# Reading an antibody interface on a YxeA family protein

The target was a YxeA family protein from *Vagococcus carniphilus*, and the binder was an antibody Fv, with one heavy-chain and one light-chain variable domain. Both chains were numbered sequentially from their first residue.

Target sequence: MKEGLIASFLIIVVATAGYYTYDNYHRTEEYYTKVVTEGEPITLKKEDGETFNRYRYQLESYKSPSVSKKVEIDSVENQPFKKDTYLKVKFSQEEGVTSLEEIKDVPSDIKNELDRL

Starting binder sequence: VH: QVQLVQSGAEVKETGESLNISCKVSGNSSTSRFLSWVRQMPGNGLEWMGRINYNDSDKNYRPSFQGHVTISADKSTSTAYLQWRSLKASDTAMYYCARREPHYFRSDELFWLTPIWGQGTMVTVSS VL: EIVMTQSPLTLPVTPGAPASISCRSSQSLVDDDGDSYLDWYLQKPGQSPQLLIYLASNRASGVPDRFSGSGSGTDFTLKISRVEAEDVGVYYCMQRFIGRDFGQGTRLEIK

Here is the predicted structure of the unmutated complex.
Amino acid sequence: MKEGLIASFLIIVVATAGYYTYDNYHRTEEYYTKVVTEGEPITLKKEDGETFNRYRYQLESYKSPSVSKKVEIDSVENQPFKKDTYLKVKFSQEEGVTSLEEIKDVPSDIKNELDRL
Amino acid sequence: QVQLVQSGAEVKETGESLNISCKVSGNSSTSRFLSWVRQMPGNGLEWMGRINYNDSDKNYRPSFQGHVTISADKSTSTAYLQWRSLKASDTAMYYCARREPHYFRSDELFWLTPIWGQGTMVTVSS
Amino acid sequence: EIVMTQSPLTLPVTPGAPASISCRSSQSLVDDDGDSYLDWYLQKPGQSPQLLIYLASNRASGVPDRFSGSGSGTDFTLKISRVEAEDVGVYYCMQRFIGRDFGQGTRLEIK
């Protein structure tokens, strides 16, 4: 009986850990960041041979004051993001960035973390 | 204009290997994600997995894990779907699809999946 | 894995009549901003799927305004105000909140 209860508990623990791993990888979540670098220029070509630039950023991004990660963000315009712009980014490990918004209102506790960067 | 051009139809036997391709042409977007979608005869669409061209990171629907391999060649902007040993149940139409950024407003973007290849029909006989 | 259930599976419609397609998810698709991660696709006969509606209610570029999407959370609807012959095909909902899952499809037919 005790061995059966221990085995059942371990199965529940393993299943719960598996669920968290899957959910963390696939779930789309909000992060806030600040453009604190100039970005790495990436030169691209259109099919007709004309070139244009995009800018690649590695930005520390916050879900909460204690939860952050570096998020890779590319500009979609020929110009870089304006320095010190705040961005709200929707991200999952599976999909990467799925939404990007320039914002003025950042939660104050997160803004404190971003402004220290 | 972005186009996804897939390799031609394949007729194969059970146990054979196969590699089908999807080449991105036209626009030079920095979008790095390409997905594969299966459509079995008379059935709906089924997402199989995707690859990130930048770092070759892959994710598979669990039911496809270990049966197919998704890969890419960044230098040719080509993604691949590969089987080591085909089964009759692999008979299907296979699509590649790529996401693109889309302005919702001047200050907000969403990455959507509006661009699909023409499909590659794979027929596997025993 | 989120189960996506469409109804009806086959929808015969008289030209010019309205059409309505339902999609239900086994769990909520809504994020903290209130966005519902549900897209609609149309696959016309012999063609690749094309995006119609994103985030439940937004028309993709080039999609006629007779198409509209609504719903939030777990219950979603695609409506066509007046069906035209070119609207024939299979309509799929797809969730992309946690992974990607398609509904079974709804075949729209002219009767």
């Amino acid at each position: 009986m005790k061995e059966g209860l221990i085995a059942s508990f371990l199965i529940i623990v393993v299943a719960t850990a598996g669920y968290y791993t899957y959910d963390n990888y696939h779930r789309t979540e909000e992060y806030y960041t600040k453009v604190v670098t100039e970005g790495e220029p990436i030169t691209l070509k259109k099919e007709d041979g004309e070139t244009f630039n995009r800018y690649r950023y590695q930005l520390e991004s916050y879900k909460s004051p204690s939860v952050s990660k570096k998020v890779e963000i590319d500009s979609v315009e020929n110009q870089p993001f304006k320095k010190d712009t705040y961005l709200k980014v929707k991200f999952s490990q599976e999909e990467g960035v799925t939404s990007l918004e320039e914002i003025k209102d950042v939660p104050s506790d997160i803004k404190n973390e971003l402004d220290r960067l | 204009q972005v186009q996804l051009v897939q390799s031609g139809a394949e007729v194969k036997e059970t146990g054979e290997s196969l590699n089908i391709s999807c080449k991105v042409s036209g626009n030079s977007s920095t979008s790095r994600f390409l997905s594969w979608v299966r459509q079995m005869p008379g059935n709906g669409l089924e997402w199989m997995g995707r690859i990130n061209y930048n770092d070759s990171d892959k994710n598979y629907r669990p039911s496809f894990q270990g049966h197919v391999t998704i890969s890419a060649d960044k230098s040719t902007s080509t993604a691949y779907l590969q089987w080591r040993s085909l089964k009759a149940s692999d008979t299907a139409m296979y699509y590649c699809a790529r996401r693109e950024p889309h302005y919702f407003r001047s200050d907000e973007l969403f990455w959507l999946t509006p661009i699909w290849g023409q499909g590659t029909m794979v027929t596997v006989s025993s | 894995e989120i189960v996506m259930t469409q109804s009806p599976l086959t929808l015969p419609v008289t030209p010019g009549a309205p059409a309505s397609i339902s999609c239900r998810s086994s769990q909520s698709l809504v994020d903290d901003d209130g966005d519902s991660y549900l897209d609609w696709y149309l696959q016309k006969p012999g063609q690749s799927p094309q995006l119609l509606i994103y985030l439940a209610s937004n028309r993709a570029s080039g999609v006629p305004d007779r198409f509209s999407g609504s719903g939030s959370g777990t219950d979603f609807t695609l409506k066509i105000s007046r069906v035209e012959a070119e609207d024939v095909g299979v309509y799929y909902c797809m969730q992309r909140f946690i992974g990607r899952d398609f509904g079974q499809g709804t075949r729209l037919e002219i009767k």

The site ran from a helix (Y19 to H26) through the R27–T28 loop into neighboring strands. In the starting model, the first two heavy-chain CDRs lay near the target's R56, E72 and Q93–E95, and heavy-chain CDR3 followed the target strand from V97 to E102. The light chain covered H26 to T28 and set several acids near the target's K88 and K90. Structures and outcomes alike were computed, not measured, so every gain or loss below is a prediction. Each mutant was compared with the parent, the best design up to that point.

## 1. Heavy-chain R32->E

Heavy-chain R32->E was expected to weaken the complex with the target greatly, so the parent stayed. In CDR-H1, R32 had formed salt bridges with the target's E72 and D74 and packed against E72. The mutant gave no reliable pose. The likely reason is charge: glutamate would put a negative group where the target already had two.

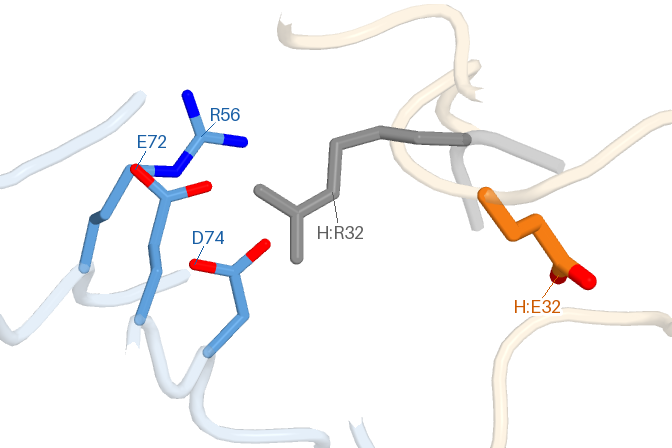
Heavy-chain R32->E, with the old side chain in gray, the new one in orange and the target's R56, E72 and D74 in blue. Throughout, dashed lines are the polar contacts of just the one model drawn; the text counts only contacts that most of the models share.

## 2. Heavy-chain T30->L + heavy-chain R50->K + light-chain G99->K

This triple mutant was predicted to behave as a compromised binder, and the parent was kept. Heavy-chain T30 had packed on the target's L44, R54 and D74; L30 came only loosely near R56. Heavy-chain R50 had bonded to Y25 and to the backbone of Q93 and E94, whereas K50 kept only E94, now with a salt bridge. Light-chain K99 gained packing on Y25. The binding pose also changed, so the loss can't be assigned to one mutation.

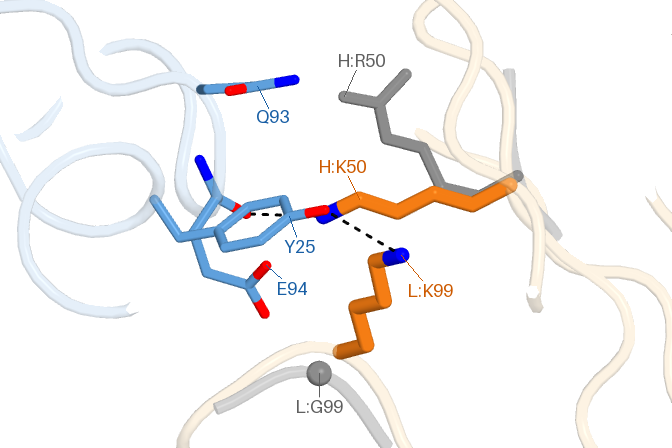
Heavy-chain R50->K and light-chain G99->K near the target's Y25, Q93 and E94.

## 3. Heavy-chain E108->N

If heavy-chain E108->N were tested, it should come out far behind the parent, which was retained. In CDR-H3, E108 had packed on the target's E101 despite the like charges. No dependable pose was found for N108. The contacts don't explain this: removing a negative charge beside E101 might have been expected to help.

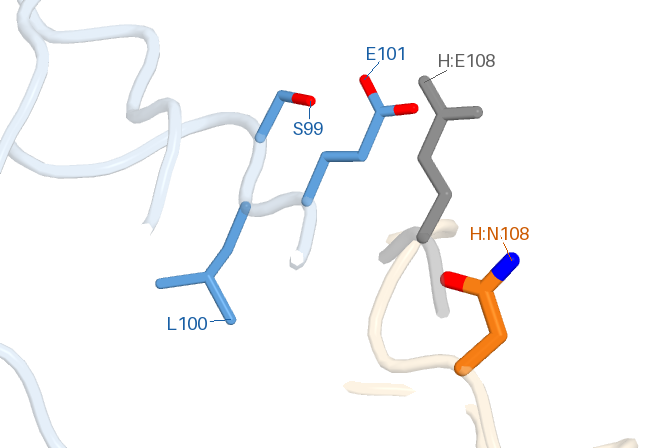
Heavy-chain E108->N near the target's S99, L100 and E101.

## 4. Heavy-chain N59->L + heavy-chain L109->Y + heavy-chain W111->E

This triple mutant was expected to strengthen the complex with the target, and it became the new parent. In CDR-H2, N59 had packed on the target's Y25 and E94 and bonded to H26; L59 packed on H26, Q93 and E94. In CDR-H3, Y109 swapped L109's packing on V76 for S99 and E101. W111 had packed broadly from V76 to L100, yet E111 only grazed T98 and S99. The pose shifted, and heavy-chain E108 now paired through its backbone with the target's E102. The gain belongs to the set; the contacts don't show which mutation mattered.

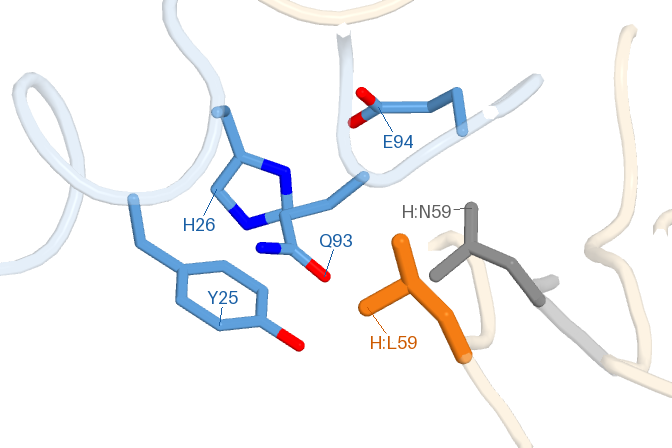
Heavy-chain N59->L near the target's Y25, H26, Q93 and E94.

## 5. Heavy-chain L59->V + heavy-chain L112->Y + light-chain G99->Y

This mutant was predicted to behave as a badly compromised binder, leaving the parent in place. Heavy-chain V59 lost the packing on the target's H26 and Q93 and only brushed E94. Heavy-chain L112 had packed on T98 and paired with it backbone to backbone; Y112 sat against L44 and K45 instead. Light-chain G99 gave up its backbone pairing with H26, while Y99 packed on Y25 and E94. Bulkier side chains at two positions may have forced the different pose, but their effects can't be separated.

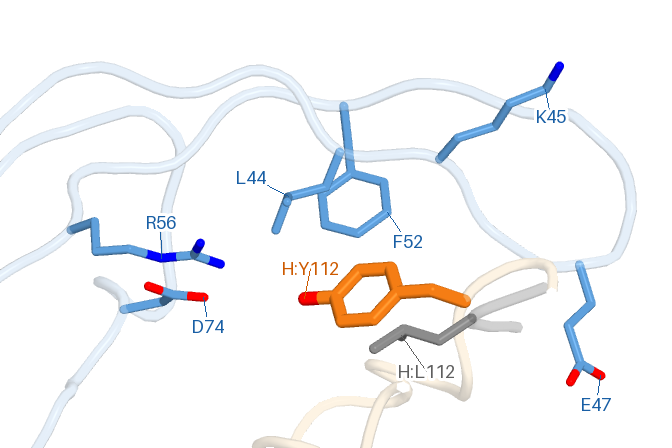
Heavy-chain L112->Y near the target's L44, K45, E47, F52, R56 and D74.

## 6. Heavy-chain F104->G

If heavy-chain F104->G were tested, it should come out ahead of the parent, and it was carried forward as the new one. Neither F104 nor G104, in CDR-H3, held a steady contact with the target. The only listed change was a loss, heavy-chain T30's packing on L44. The contacts therefore don't explain the gain, though they do suggest that the phenylalanine had little to give up.

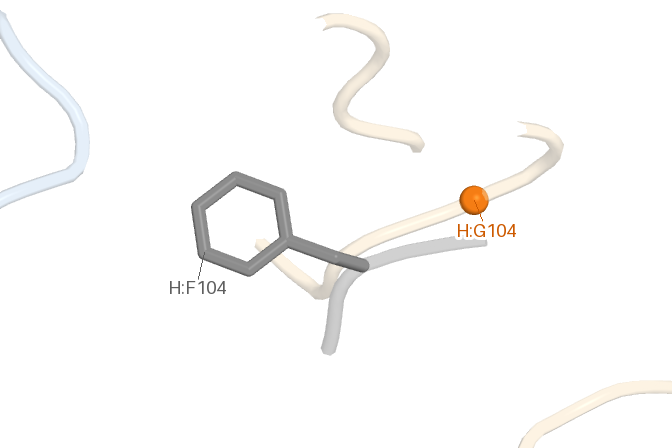
Heavy-chain F104->G, with no target residue close enough to be drawn.

## 7. Light-chain Y37->G

Light-chain Y37->G was expected to weaken the complex with the target greatly, so the parent stood. In CDR-L1, Y37 had packed on the target's T28 and K90 and hydrogen-bonded to K90. Glycine, with no side chain to do either, made no steady contact. The pose shifted, and the light chain also lost bonds to Y19 and T28. New heavy-chain contacts with Y25 evidently didn't compensate.

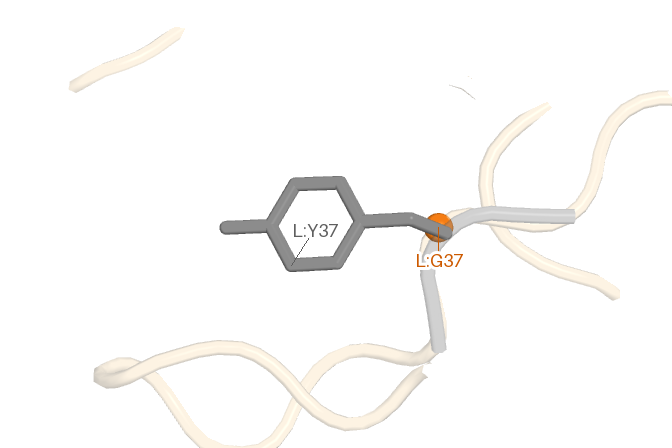
Light-chain Y37->G, with no target residue close enough to be drawn.

## 8. Light-chain D31->E

This mutant was predicted to behave as a severely compromised binder, and the parent was kept. D31, in CDR-L1, had formed a salt bridge with the target's K90. E31 kept the charge but paired with R27 instead, also packing on R27 and T28 and bonding to the T28 backbone. The longer acid probably overshot K90. Its local contacts look richer, so they don't account for so large a loss.

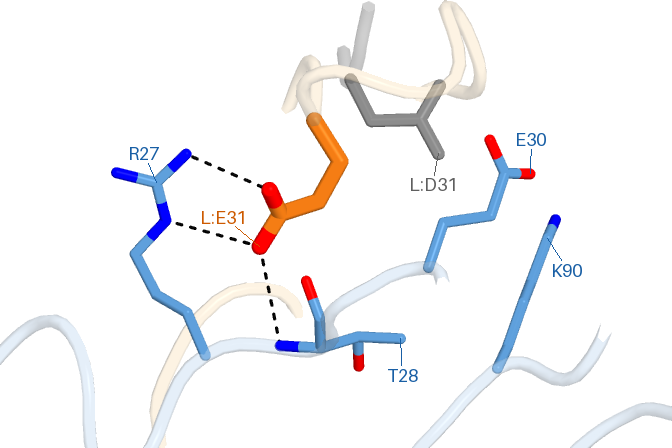
Light-chain D31->E near the target's R27, T28, E30 and K90.

## 9. Heavy-chain R50->N

If heavy-chain R50->N were tested, it should come out far behind the parent, which remained in use. In CDR-H2, R50 had reached the backbone of both Q93 and E94 on the target and packed on E94. N50 kept only the bond to the E94 backbone. The shorter side chain probably couldn't span both residues; K50, in the earlier triple mutant, had also lost Q93. Heavy-chain contacts with R56, E101 and E102 disappeared as the pose shifted.

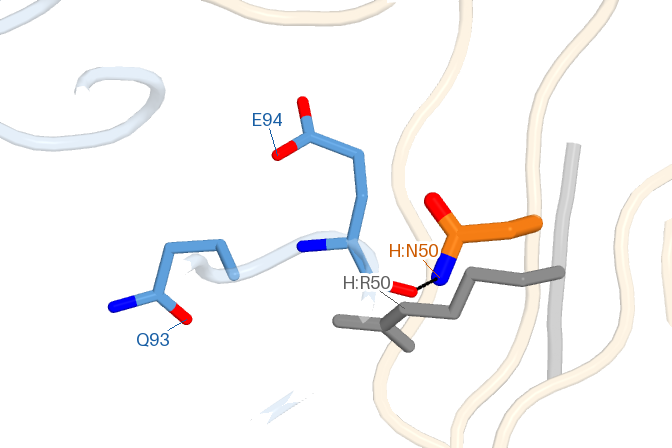
Heavy-chain R50->N near the target's Q93 and E94.

## 10. Heavy-chain F110->Y + heavy-chain E111->K + light-chain I98->W

This triple mutant was expected to weaken the complex with the target greatly, and the parent was unchanged. Heavy-chain F110 had packed on the target's V76 and L100 and paired with L100 through its backbone; Y110 packed on V97 and L100 without that pairing. K111 made no steady contact. Light-chain W98 kept the packing of I98 on D23, H26 and R27, then added Y22 and bonds to D23. More contact at one position didn't rescue the set, and no single mutation can be blamed.

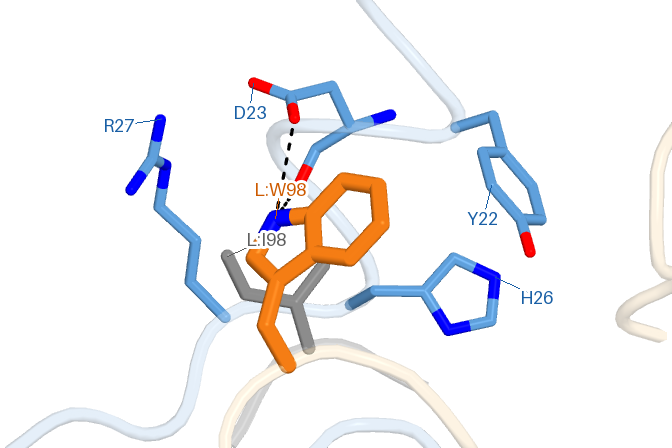
Light-chain I98->W near the target's Y22, D23, H26 and R27.

## 11. Heavy-chain E111->H

Heavy-chain E111->H was predicted to behave as a compromised binder, so the parent was retained. E111, in CDR-H3, had only grazed the target's T98 and S99, and H111 only grazed T98. Light-chain F97 even gained packing on T28. So little changed at the interface that the contacts offer no clear reason for the loss.

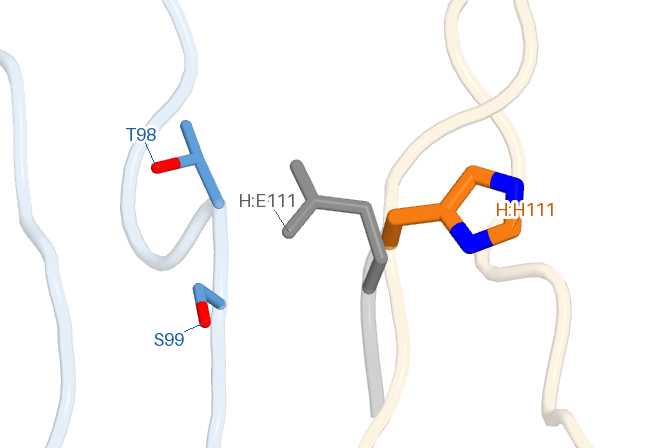
Heavy-chain E111->H near the target's T98 and S99.

## 12. Heavy-chain N27->H + heavy-chain Y109->W + light-chain F97->L

If this triple mutant were tested, it should come out behind the parent, which was kept. Heavy-chain H27 gained packing on the target's L44 and F52. Heavy-chain W109 held E101 but lost S99. Light-chain L97 kept F97's packing on R27 and its backbone bonds to T28. Elsewhere, light-chain contacts with Y19 and H26 were lost. The contacts don't settle which mutation was responsible.

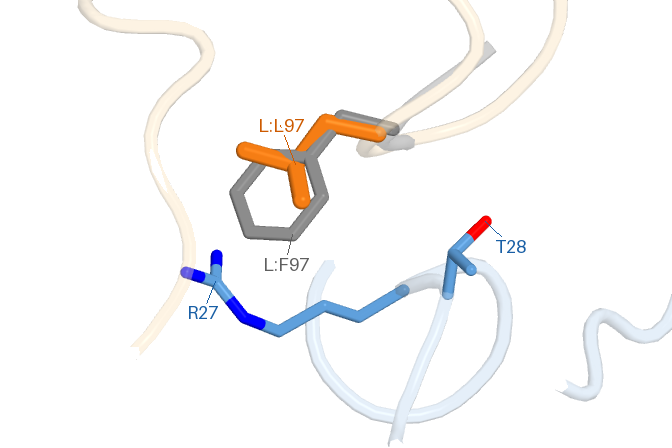
Light-chain F97->L near the target's R27 and T28.

## 13. Heavy-chain F110->T

Heavy-chain F110->T was expected to weaken the complex with the target, and the parent stayed. F110, in CDR-H3, had packed on the target's V76 and L100; T110 only skimmed T98 and S99. The backbone pairing with L100 went too, as did those of heavy-chain E108 with E102 and L112 with T98. Threonine is probably too small and polar to replace the aromatic ring against V76 and L100.

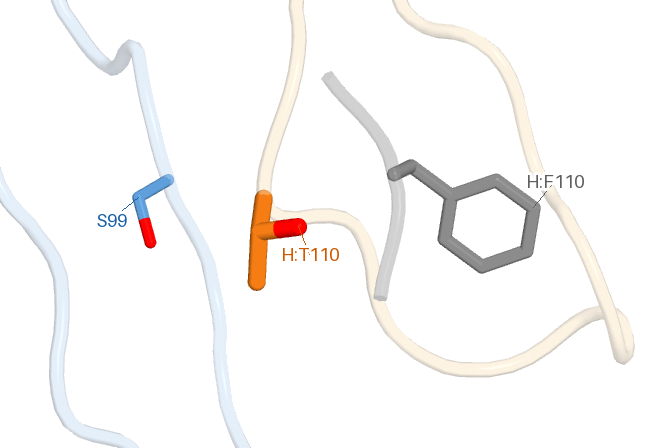
Heavy-chain F110->T near the target's S99.

## 14. Light-chain D31->E + light-chain R96->L + light-chain I98->P

This mutant was predicted to behave as a severely compromised binder, so the parent was not replaced. D31 had bridged to the target's K90, R96 had bonded to T28 through its backbone, and I98 had packed on D23, H26 and R27. None of these contacts could be placed with confidence afterward. D31->E alone had already predicted a large loss; what the other two added remains unknown.

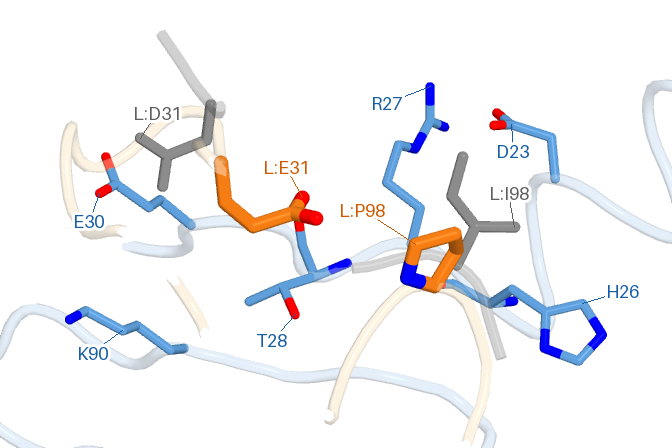
Light-chain I98->P and D31->E near the target's D23, H26, R27, T28, E30 and K90.

## 15. Heavy-chain L59->N + light-chain D35->K + light-chain R100->Y

If this triple mutant were tested, it should come out far behind the parent, which was kept. Heavy-chain L59 had packed on the target's H26, Q93 and E94. Light-chain D35 had bridged to K90, and light-chain R100 had bonded to S92, packed on E94 and bridged to E95. The mutant had no trustworthy pose. Placing K35 near K90 probably caused repulsion, but the three effects can't be separated.

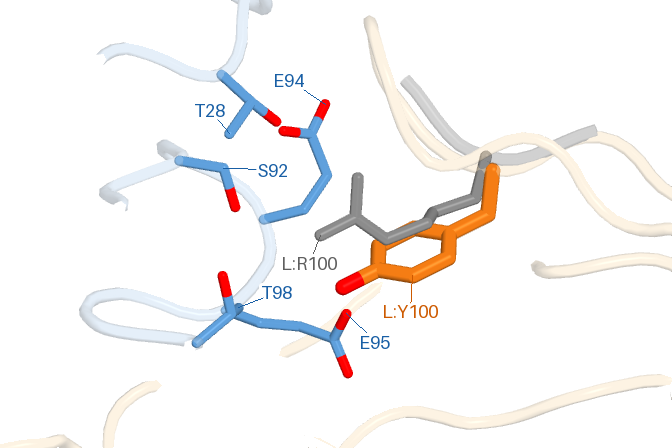
Light-chain R100->Y near the target's T28, S92, E94, E95 and T98.

## 16. Heavy-chain S29->W + heavy-chain F33->L + light-chain Y37->V

This triple mutant was expected to weaken the complex with the target greatly, and the parent was kept. Heavy-chain W29 found no steady contact. Heavy-chain L33 kept F33's packing on the target's E95 but lost G96. Light-chain V37 lost all of Y37's contacts with T28 and K90, as G37 had. Valine can't supply tyrosine's hydrogen bond, which probably contributed, though the other mutations may have too.

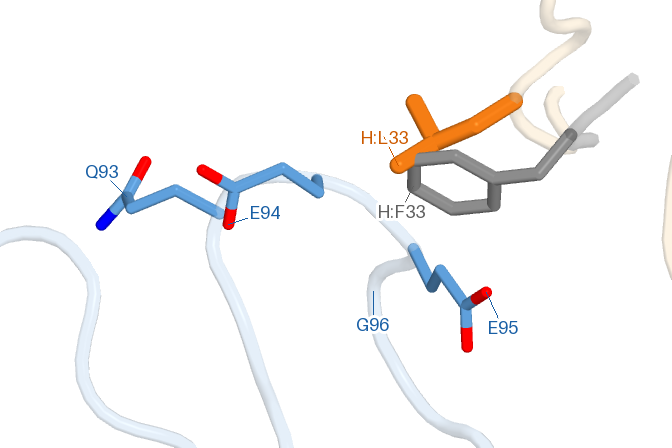
Heavy-chain F33->L near the target's Q93, E94, E95 and G96.

## The best design

The best design was the parent set by heavy-chain F104->G, which also carried heavy-chain N59->L, L109->Y and W111->E. It was predicted to be far better than the starting binder, with a confidently modelled interface.

Final binder sequence: VH: QVQLVQSGAEVKETGESLNISCKVSGNSSTSRFLSWVRQMPGNGLEWMGRINYNDSDKLYRPSFQGHVTISADKSTSTAYLQWRSLKASDTAMYYCARREPHYGRSDEYFELTPIWGQGTMVTVSS VL: EIVMTQSPLTLPVTPGAPASISCRSSQSLVDDDGDSYLDWYLQKPGQSPQLLIYLASNRASGVPDRFSGSGSGTDFTLKISRVEAEDVGVYYCMQRFIGRDFGQGTRLEIK

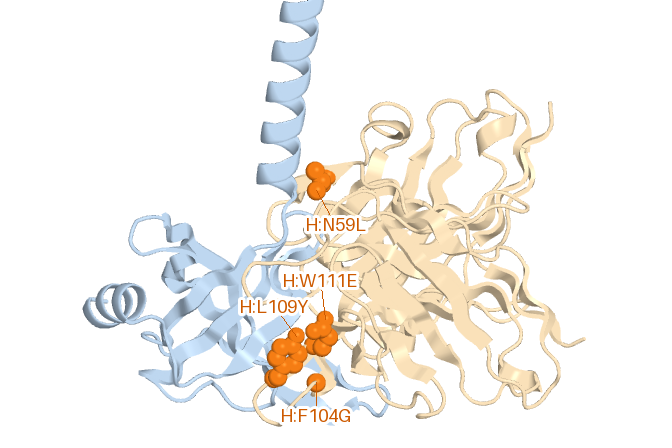
The whole final complex, with the target in pale blue, the binder in pale orange and the side chains that differ from the start as orange spheres.

## What this target wants from a binder

The predictions favor matching charge to each patch. Heavy-chain position 32 needs a positive side chain beside the target's E72, and glutamate there should be avoided. Heavy-chain position 50 favors arginine, which reaches both Q93 and E94; asparagine alone fell far short, and lysine lost ground only in company. On the light chain, acids at 31, 33 and 35 suit K88 and K90. Length matters too: aspartate at 31 was strongly favored over glutamate.

Shape matters alongside charge. Heavy-chain position 110 favors phenylalanine against V76 and L100, with threonine a poor substitute. Light-chain position 37 favors tyrosine, which both packs on T28 and bonds to K90; glycine should be avoided. Leucine at heavy-chain 59, phenylalanine at heavy-chain 33, isoleucine at light-chain 98 and arginine at light-chain 100 all make sensible contacts, but their replacements were tried only in groups, so the support is weaker.

Some preferences are best held without a firm explanation: glutamate at heavy-chain 108 over asparagine, glutamate at 111 over histidine, and glycine at 104 over phenylalanine. The broader caution is that added contacts did not reliably mean a better predicted binder. A new mutation should also preserve the pose and the backbone pairing along the target's T98 to E102 strand.